Mutating a minibinder against the roco6 PH domain

The starting design is a helical minibinder of 89 residues that lays its third and fourth helices across the strands and adjoining loops of its target, the PH domain of the probable serine/threonine-protein kinase roco6 from Dictyostelium discoideum. All structures and binding outcomes here come from computation, not measurement.

Target sequence: SGTKSDFITKKGRGGSTFGRKSWRLRWFVLSRFDKTLKYYSKQTDKEPSCSLILEGAWLEEISPPGYKVSLHLIHPEKRTMEMEFKSESEKSSWLTAINRVIN

Starting binder sequence: MEPVDPRAVEREGERILREKNPLRAFRGLRGLIERLAREAREERDEEQRRLRRFAASILRLQLVELYRRAKDPRDRREMLRYLYRVRGQ

Backbone model:
Amino acid sequence: SGTKSDFITKKGRGGSTFGRKSWRLRWFVLSRFDKTLKYYSKQTDKEPSCSLILEGAWLEEISPPGYKVSLHLIHPEKRTMEMEFKSESEKSSWLTAINRVIN
Amino acid sequence: MEPVDPRAVEREGERILREKNPLRAFRGLRGLIERLAREAREERDEEQRRLRRFAASILRLQLVELYRRAKDPRDRREMLRYLYRVRGQ
Repeated sequence: SGTKSDFITKKGRGGSTFGRKSWRLRWFVLSRFDKTLKYYSKQTDKEPSCSLILEGAWLEEISPPGYKVSLHLIHPEKRTMEMEFKSESEKSSWLTAINRVIN
Repeated sequence: MEPVDPRAVEREGERILREKNPLRAFRGLRGLIERLAREAREERDEEQRRLRRFAASILRLQLVELYRRAKDPRDRREMLRYLYRVRGQ
């Protein structure tokens, strides 16, 4: 179908340079139908914690020296989502799916 | 080429970010990023090359934050043009 979903670890508020680092597990839902990436605190929640329209967004592959496997989804007007994956395979799958929606 | 010191790069980035004018900070940080990218292309040591590219990538995220803080429409157009030109590098 036009959706892809899974639990992904995302970085919360703050950064490694100036703030507290916080990583949280969230249920992500990508939809080609409305071109959004949403996440929910629990898989069973009816309303997302965040919904991001993907038009104008892009992905950056950032591999820190600690060998974490991550993607940063950047929307210049809205926000940046920092996602961490268990494997390169999972990252690649999401990279391909998200880029297909953006392009 | 001298080995990259991530702490020195971080300190230089922080110094540039103390600039209160978002466009001036953006331009300064852009210069640092482009230097790191150029050095990475010339670097023969794979680990040093990766460190330079990683540092540049982290600093590019800060360019996006500066764009979000800028208020002047002309400044924002300049910043956004650059961001889309270099996205995914």

Along helix 3, the binder's Leu51, Phe54, Ser57, Leu61 and Val64 cover a mostly nonpolar stretch of the target made of Ile62 through Pro65, His72 and Ile74. Farther along, binder Tyr67 and Arg68 engage the target's turn around Pro76 and Glu77. Helix 4 and the tail bring Leu83, Tyr84 and Arg87 against target Trp58. Both chains have a Tyr67, so keep an eye on which is meant. All mutations below are in the binder.

1. Glu10→Pro, in helix 1, ranks better than the starting design. Neither side chain has a steady contact with the target, so the position itself offers no explanation. Elsewhere, binder Arg60 settles against target Glu60 and binder Val64 against target Trp58, while binder Ser57 leaves target Ile62. Proline restricts the backbone and may alter how the binder sits, but that is a guess. This variant becomes the best design so far.

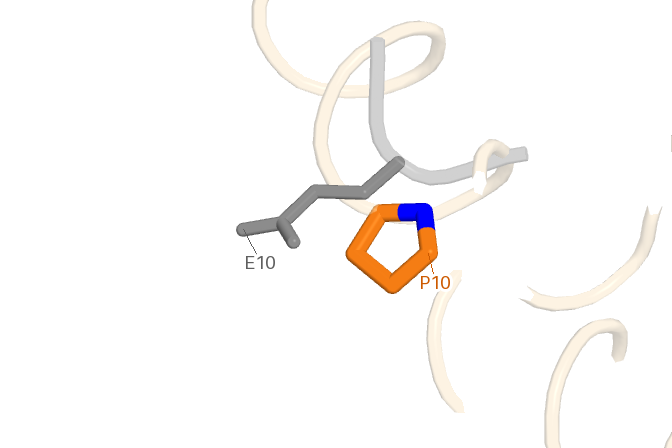
Glu10→Pro, with the old binder laid onto the new pose and no target residue near enough to draw; in the close-ups, old side chains are gray, new ones orange and target residues blue. These views use one predicted model apiece and draw its polar contacts as dashes; the discussion ignores those that don't recur across predictions.

2. With Arg60→Asn and Leu61→Ser, both in helix 3, predicted affinity decreases sharply. Arg60 forms a salt bridge with target Glu60, which the shorter, neutral asparagine reduces to a hydrogen bond. Leu61 rests against target Ile62, His72 and Ile74, whereas serine keeps no steady contact. Binder Leu83 also loses target Trp58, and the backbone of binder Gly88 loses its hydrogen bond to target Glu60. Giving up a charge pair and uncovering a nonpolar patch could each be costly, and this variant cannot separate them. Neither mutation is kept.

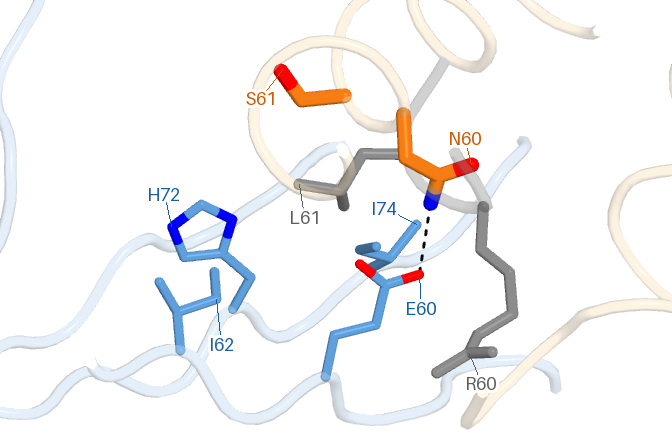
Leu61→Ser and Arg60→Asn, with target Glu60, Ile62, His72 and Ile74.

3. Phe54→Gln together with Leu61→Val, again in helix 3, is predicted to bind more tightly. Phe54 lies against target Ile62 and Pro64. Glutamine preserves that coverage, extends it to Ser63 and hydrogen-bonds to the Ser63 backbone, something a phenyl ring cannot do. The smaller Val61 gives up target Ile62 and Ile74 but keeps His72 and meets Glu60, which binder Ser57 now touches too. An amide satisfying exposed target backbone is a plausible source of the gain, though the valine may contribute. Both mutations carry forward.

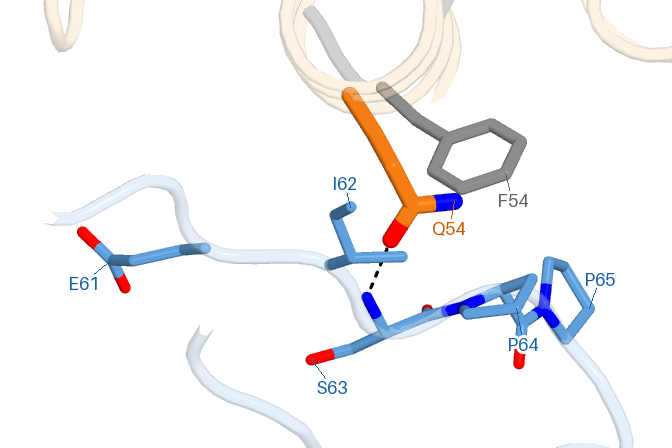
Phe54→Gln, with the target segment from Glu61 to Pro65.

4. Met1→Leu with Pro10→Glu comes out ahead in the prediction. Residue 1, at the tip of the chain, has no steady target contact in either form. Position 10 returns to its original glutamate, which this time leans on target Tyr67 and hydrogen-bonds to it. Binder Pro6 also reaches target Pro64, and binder Arg7 lies along target Tyr67 while bonding to the backbone of Gly66. Helix 1 has joined the interface, which probably explains the gain. Since Glu10 makes no such contact in the starting design, its role seems to depend on the other mutations. This is now the best design so far.

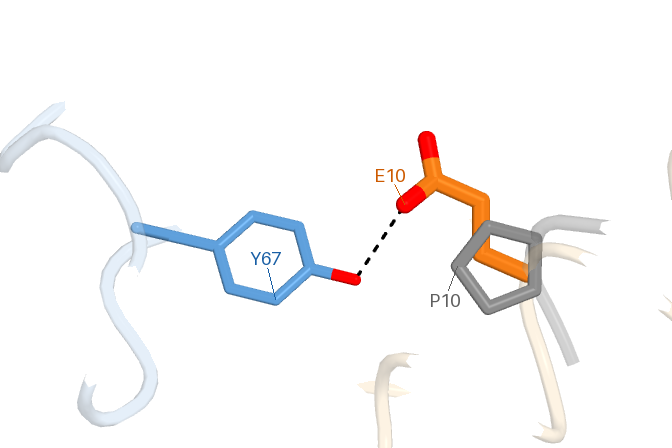
Pro10→Glu, with target Tyr67.

5. The pairing of Ile58→Ser in helix 3 and Arg87→Phe in the tail is computed to be strongly unfavorable. Ile58 sits against target Ile62 and Tyr67, and serine holds neither. Phe87 touches more than the arginine does, adding target Glu60 and Ile74 to Trp58. However, the binder shifts position, and although its Arg68 picks up target Lys78, Pro6 and Arg7 come away from the target. Ile58 may be a hydrophobic support for the helix 1 contacts, or the new ring may pull the binder out of place. Both mutations are dropped.

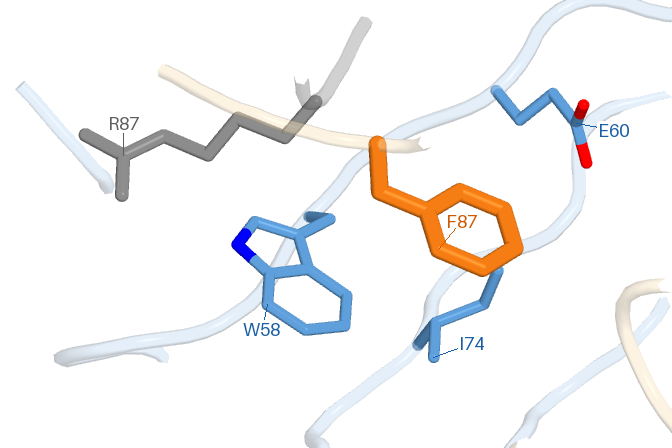
Arg87→Phe, with target Trp58, Glu60 and Ile74.

6. Pro6→Thr plus Glu10→His, both in helix 1, ranks worse. Pro6 touches target Pro64 and hydrogen-bonds through its backbone to target Tyr67, which Glu10 also holds. Neither replacement makes a steady contact, and binder Arg7 loses its bond to target Gly66. The effect reaches helix 3, where binder Arg50 gives up a hydrogen bond to target Ser63 and a salt bridge to target Glu88. These neighboring contacts appear to depend on one another. The best design so far stands.

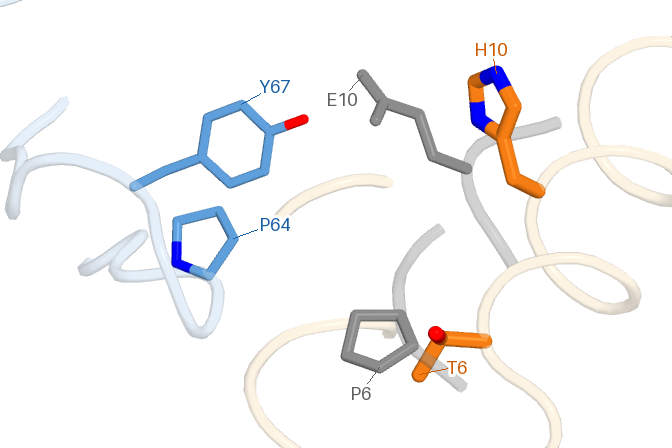
Pro6→Thr and Glu10→His, with target Pro64 and Tyr67.

7. Gln54→Lys, on its own, is predicted to bind much more weakly. In the best design so far, the glutamine hydrogen-bonds to the backbone of target Glu61 and Ser63 while lying over Ile62, Ser63 and Pro64. Lysine still reaches Ser63 and Pro64 but loses the hydrogen bonds and Ile62, and binder Pro6 and Arg7 lose their hold as well. An amide can both donate and accept hydrogen bonds, whereas lysine only donates and carries a charge that is costly to bury. That may be why it suits a site that also accommodates phenylalanine so poorly. Gln54 stays.

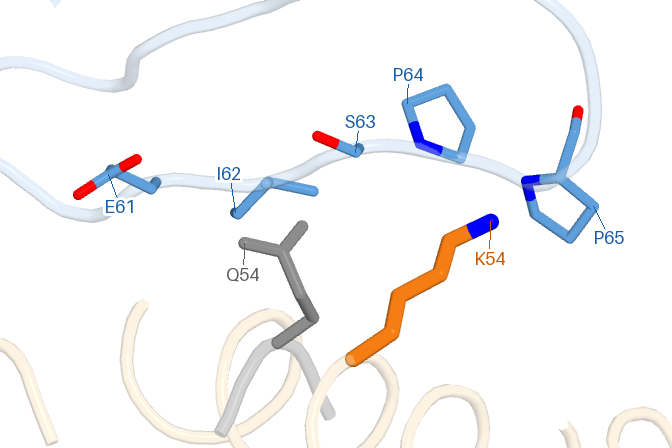
Gln54→Lys, with target Glu61, Ile62, Ser63, Pro64 and Pro65.

8. For Tyr67→Asp in helix 3 with Tyr84→Phe in helix 4, predicted affinity decreases steeply. Binder Tyr67 covers target Pro76 and Glu77 and hydrogen-bonds to the latter. Aspartate only grazes Pro76 and brings a negative charge near Glu77. Phe84 keeps its ring against target Trp58 and Pro76 but, lacking the hydroxyl, loses the contact and backbone hydrogen bond with Gly56. Binder Arg50 also lets go of target Ser63 and Glu88. The pair is not retained.

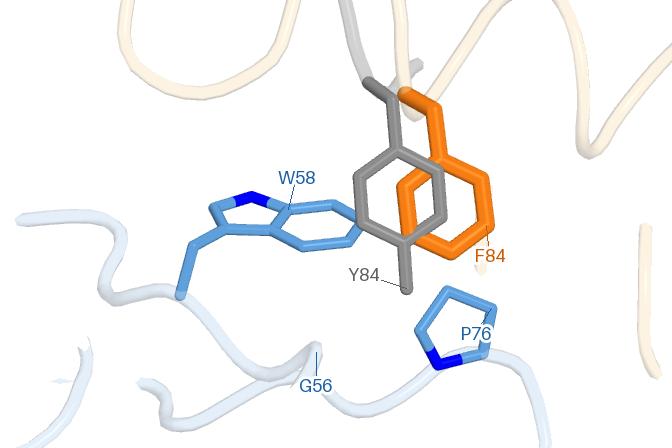
Tyr84→Phe, with target Gly56, Trp58 and Pro76.

9. Tyr84→Phe alone ranks about the same as the best design so far. The hydrogen bond to target Gly56 again disappears while the ring stays on Trp58 and Pro76, so the hydroxyl seems dispensable. This points to Tyr67→Asp as the likely main cause of the loss in variant 8. With nothing gained, Tyr84 remains.

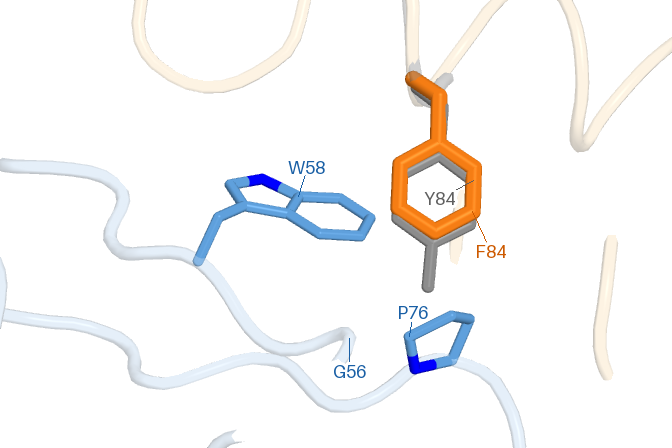
Tyr84→Phe as a single mutation, with target Gly56, Trp58 and Pro76.

10. Leu23→Arg in helix 2 and Arg77→Glu in helix 4 leave predicted affinity essentially unchanged. Neither position has a steady target contact before or after, which probably explains why such large changes in charge pass unnoticed. They are not carried forward.

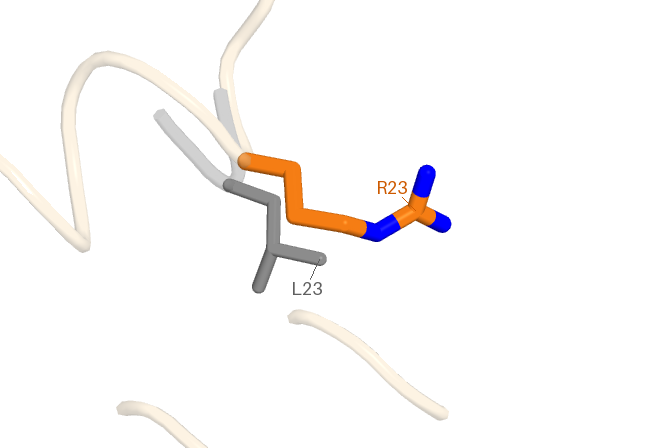
Leu23→Arg, with no target residue close enough to be drawn.

11. Arg60→Tyr, in helix 3, comes out behind in the prediction. The tyrosine is well connected, touching target Trp58, Glu60 and Ile74 and hydrogen-bonding to Trp58, but it cannot make the salt bridge to Glu60. Binder Arg50 also loses a hydrogen bond to target Ser63 and its pairing with Glu88, and binder Gln54 no longer rests on Ser63. The charge pair seems to be worth more than the wider coverage, a reading that also fits the asparagine in variant 2. Arg60 is kept.

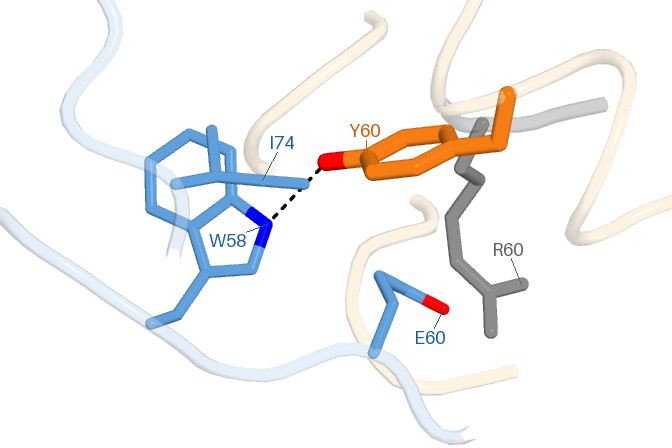
Arg60→Tyr, with target Trp58, Glu60 and Ile74.

12. The variant carrying Leu51→Phe and Arg68→Glu, at opposite ends of the helix 3 contact face, ranks far worse. Leu51 fits against target Pro64 and Pro65, while the bulkier phenylalanine only brushes Pro64. Arg68 hydrogen-bonds to target Thr80 and to the backbone of His75, Pro76 and Arg79. Glutamate cannot donate to backbone carbonyls and is left with glancing contacts to target Lys78, Arg79 and Thr80. Binder Arg50 loses target Ser63 and Glu88 too. The nearby lysine and arginine might seem to invite an acid, but the turn probably needs a donor, although the phenylalanine may share the blame. Both mutations are set aside.

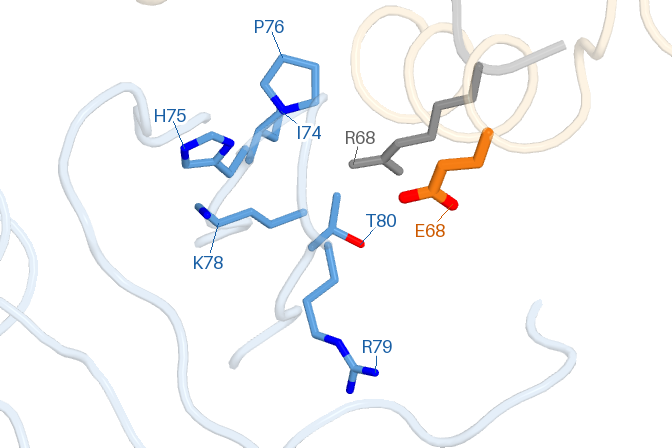
Arg68→Glu, with target Ile74, His75, Pro76, Lys78, Arg79 and Thr80.

13. Arg7→Lys with Glu10→Ile, in helix 1, is computed to be unfavorable. Lysine retains the charge but reproduces neither the arginine's bond to the backbone of target Gly66 nor its contact with target Tyr67, perhaps because it lacks the flat guanidinium group. Isoleucine cannot replace the glutamate's hydrogen bond to that tyrosine and makes no steady contact. Binder Pro6 and Leu51 both slip off target Pro64, and binder Arg50 loses target Glu88. Arg7 and Glu10 stay.

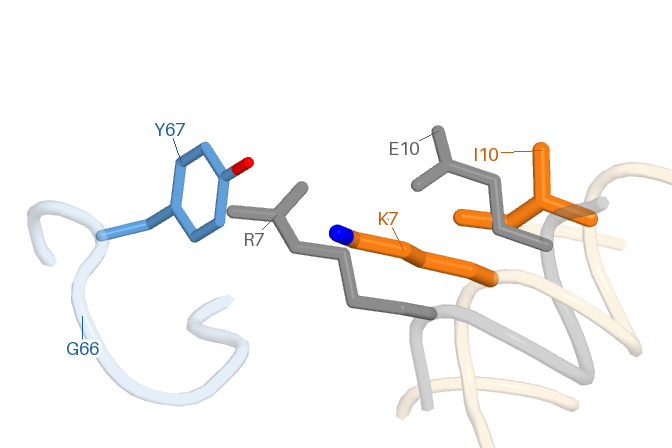
Arg7→Lys and Glu10→Ile, with target Gly66 and Tyr67.

14. With Tyr67→Lys and Tyr84→Gln, the binder is predicted to bind far more weakly. Both rings leave target Pro76, and their replacements only skim Pro76 and Glu77, even though lysine could in principle pair with that glutamate. Position 84 also loses target Gly56 and Trp58. The binder moves, bringing its Glu10 and Leu59 onto target Phe18 and its Ser57 into a hydrogen bond with target His72, while Pro6 and Arg7 detach. Taken with variants 8 and 9, this suggests that aromatic surface around target Pro76 matters more than charge matching. Neither mutation is adopted.

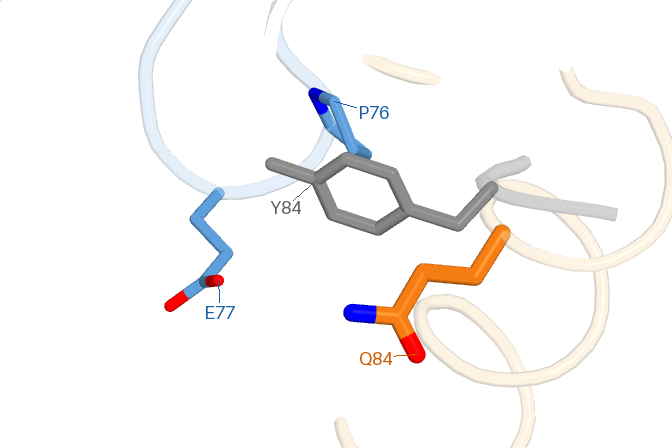
Tyr84→Gln, with the old binder laid onto the new pose and target Pro76 and Glu77 drawn.

15. Predicted affinity decreases with Arg7→Val in helix 1 and Val61→Ala in helix 3. Valine at position 7 loses target Gly66 and Tyr67. Alanine at 61 gives up target Glu60 and His72 and makes only a faint contact with Ile74. Binder Glu10 loses its hydrogen bond to target Tyr67, and binder Arg50 loses bonds to target Ser63 and Glu88. Alanine, like serine earlier, may be too small for position 61, but neither is tested alone. The best design so far is unchanged.

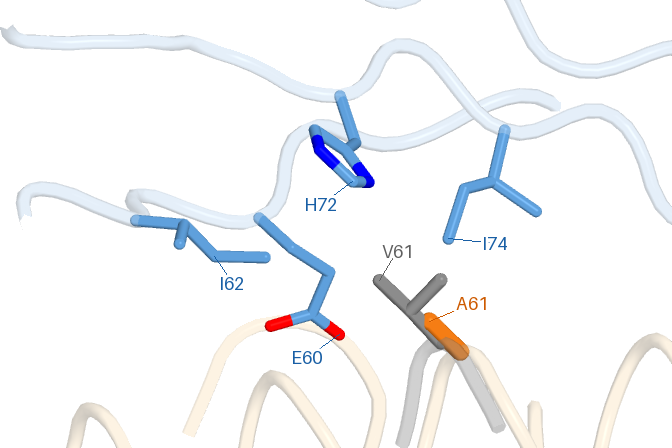
Val61→Ala, with target Glu60, Ile62, His72 and Ile74.

16. Arg7→Ala combined with Glu47→Lys ranks much worse. Alanine has no steady target contact, so the arginine's hold on target Gly66 and Tyr67 is gone. Binder Pro6 also leaves target Pro64, Glu10 loses its bond to target Tyr67, and Arg50 loses its bond to the backbone of target Ser63. Position 47, in helix 3, only grazes target Pro65 with either side chain. The loss of Arg7 fits the other variants at that position, but the contacts do not clearly explain why this drop is larger, and the charge reversal may play a part. Both mutations are discarded.

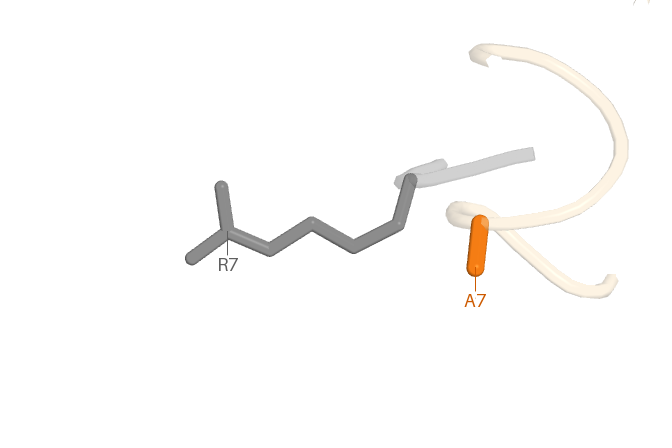
Arg7→Ala, with the old binder laid onto the new pose and no target residue near enough to draw.

The best design overall is variant 4, which ranks far better than the start and has a confidently predicted interface. Its net mutations are Met1→Leu, Phe54→Gln and Leu61→Val, with position 10 back at glutamate.

Final binder sequence: LEPVDPRAVEREGERILREKNPLRAFRGLRGLIERLAREAREERDEEQRRLRRQAASILRVQLVELYRRAKDPRDRREMLRYLYRVRGQ

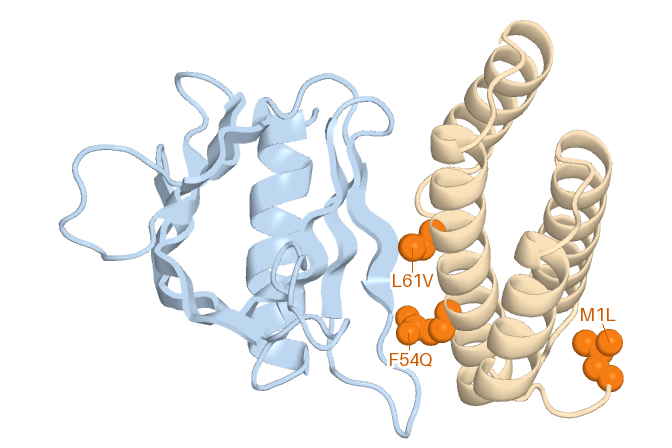
The whole final complex, with the target in pale blue, the binder in pale orange and the side chains that differ from the start as orange spheres.

For this target, the predictions favor a long helix that combines nonpolar coverage with hydrogen bonds to exposed backbone. On the binder, that means glutamine at 54 for the backbone of target Glu61 and Ser63, and arginine at 60 to pair with target Glu60. These have the clearest support, from single mutations. With less certainty, because the mutations come in pairs, the predictions favor arginine at 68 for the target backbone from His75 to Arg79, and aliphatic residues such as Leu51, Ile58 and Val61 over the target's Pro64, Ile62 and His72.

Around target Pro76 and Trp58, the predictions prefer aromatic rings: tyrosine at binder position 67 and either tyrosine or phenylalanine at 84. At the other end, they favor binder Pro6, Arg7 and Glu10 gathered on the target loop from Pro64 to Tyr67, with binder Arg50 reaching target Ser63 and Glu88. Those contacts often vanish after mutations elsewhere, so check them after any change.

The things to avoid, as far as the predictions go, are lysine at binder position 54, a charged residue at 67, an acid at 68 and very small side chains at 58 or 61. Be wary, too, of trading a well-placed arginine for a ring that merely touches more of the target.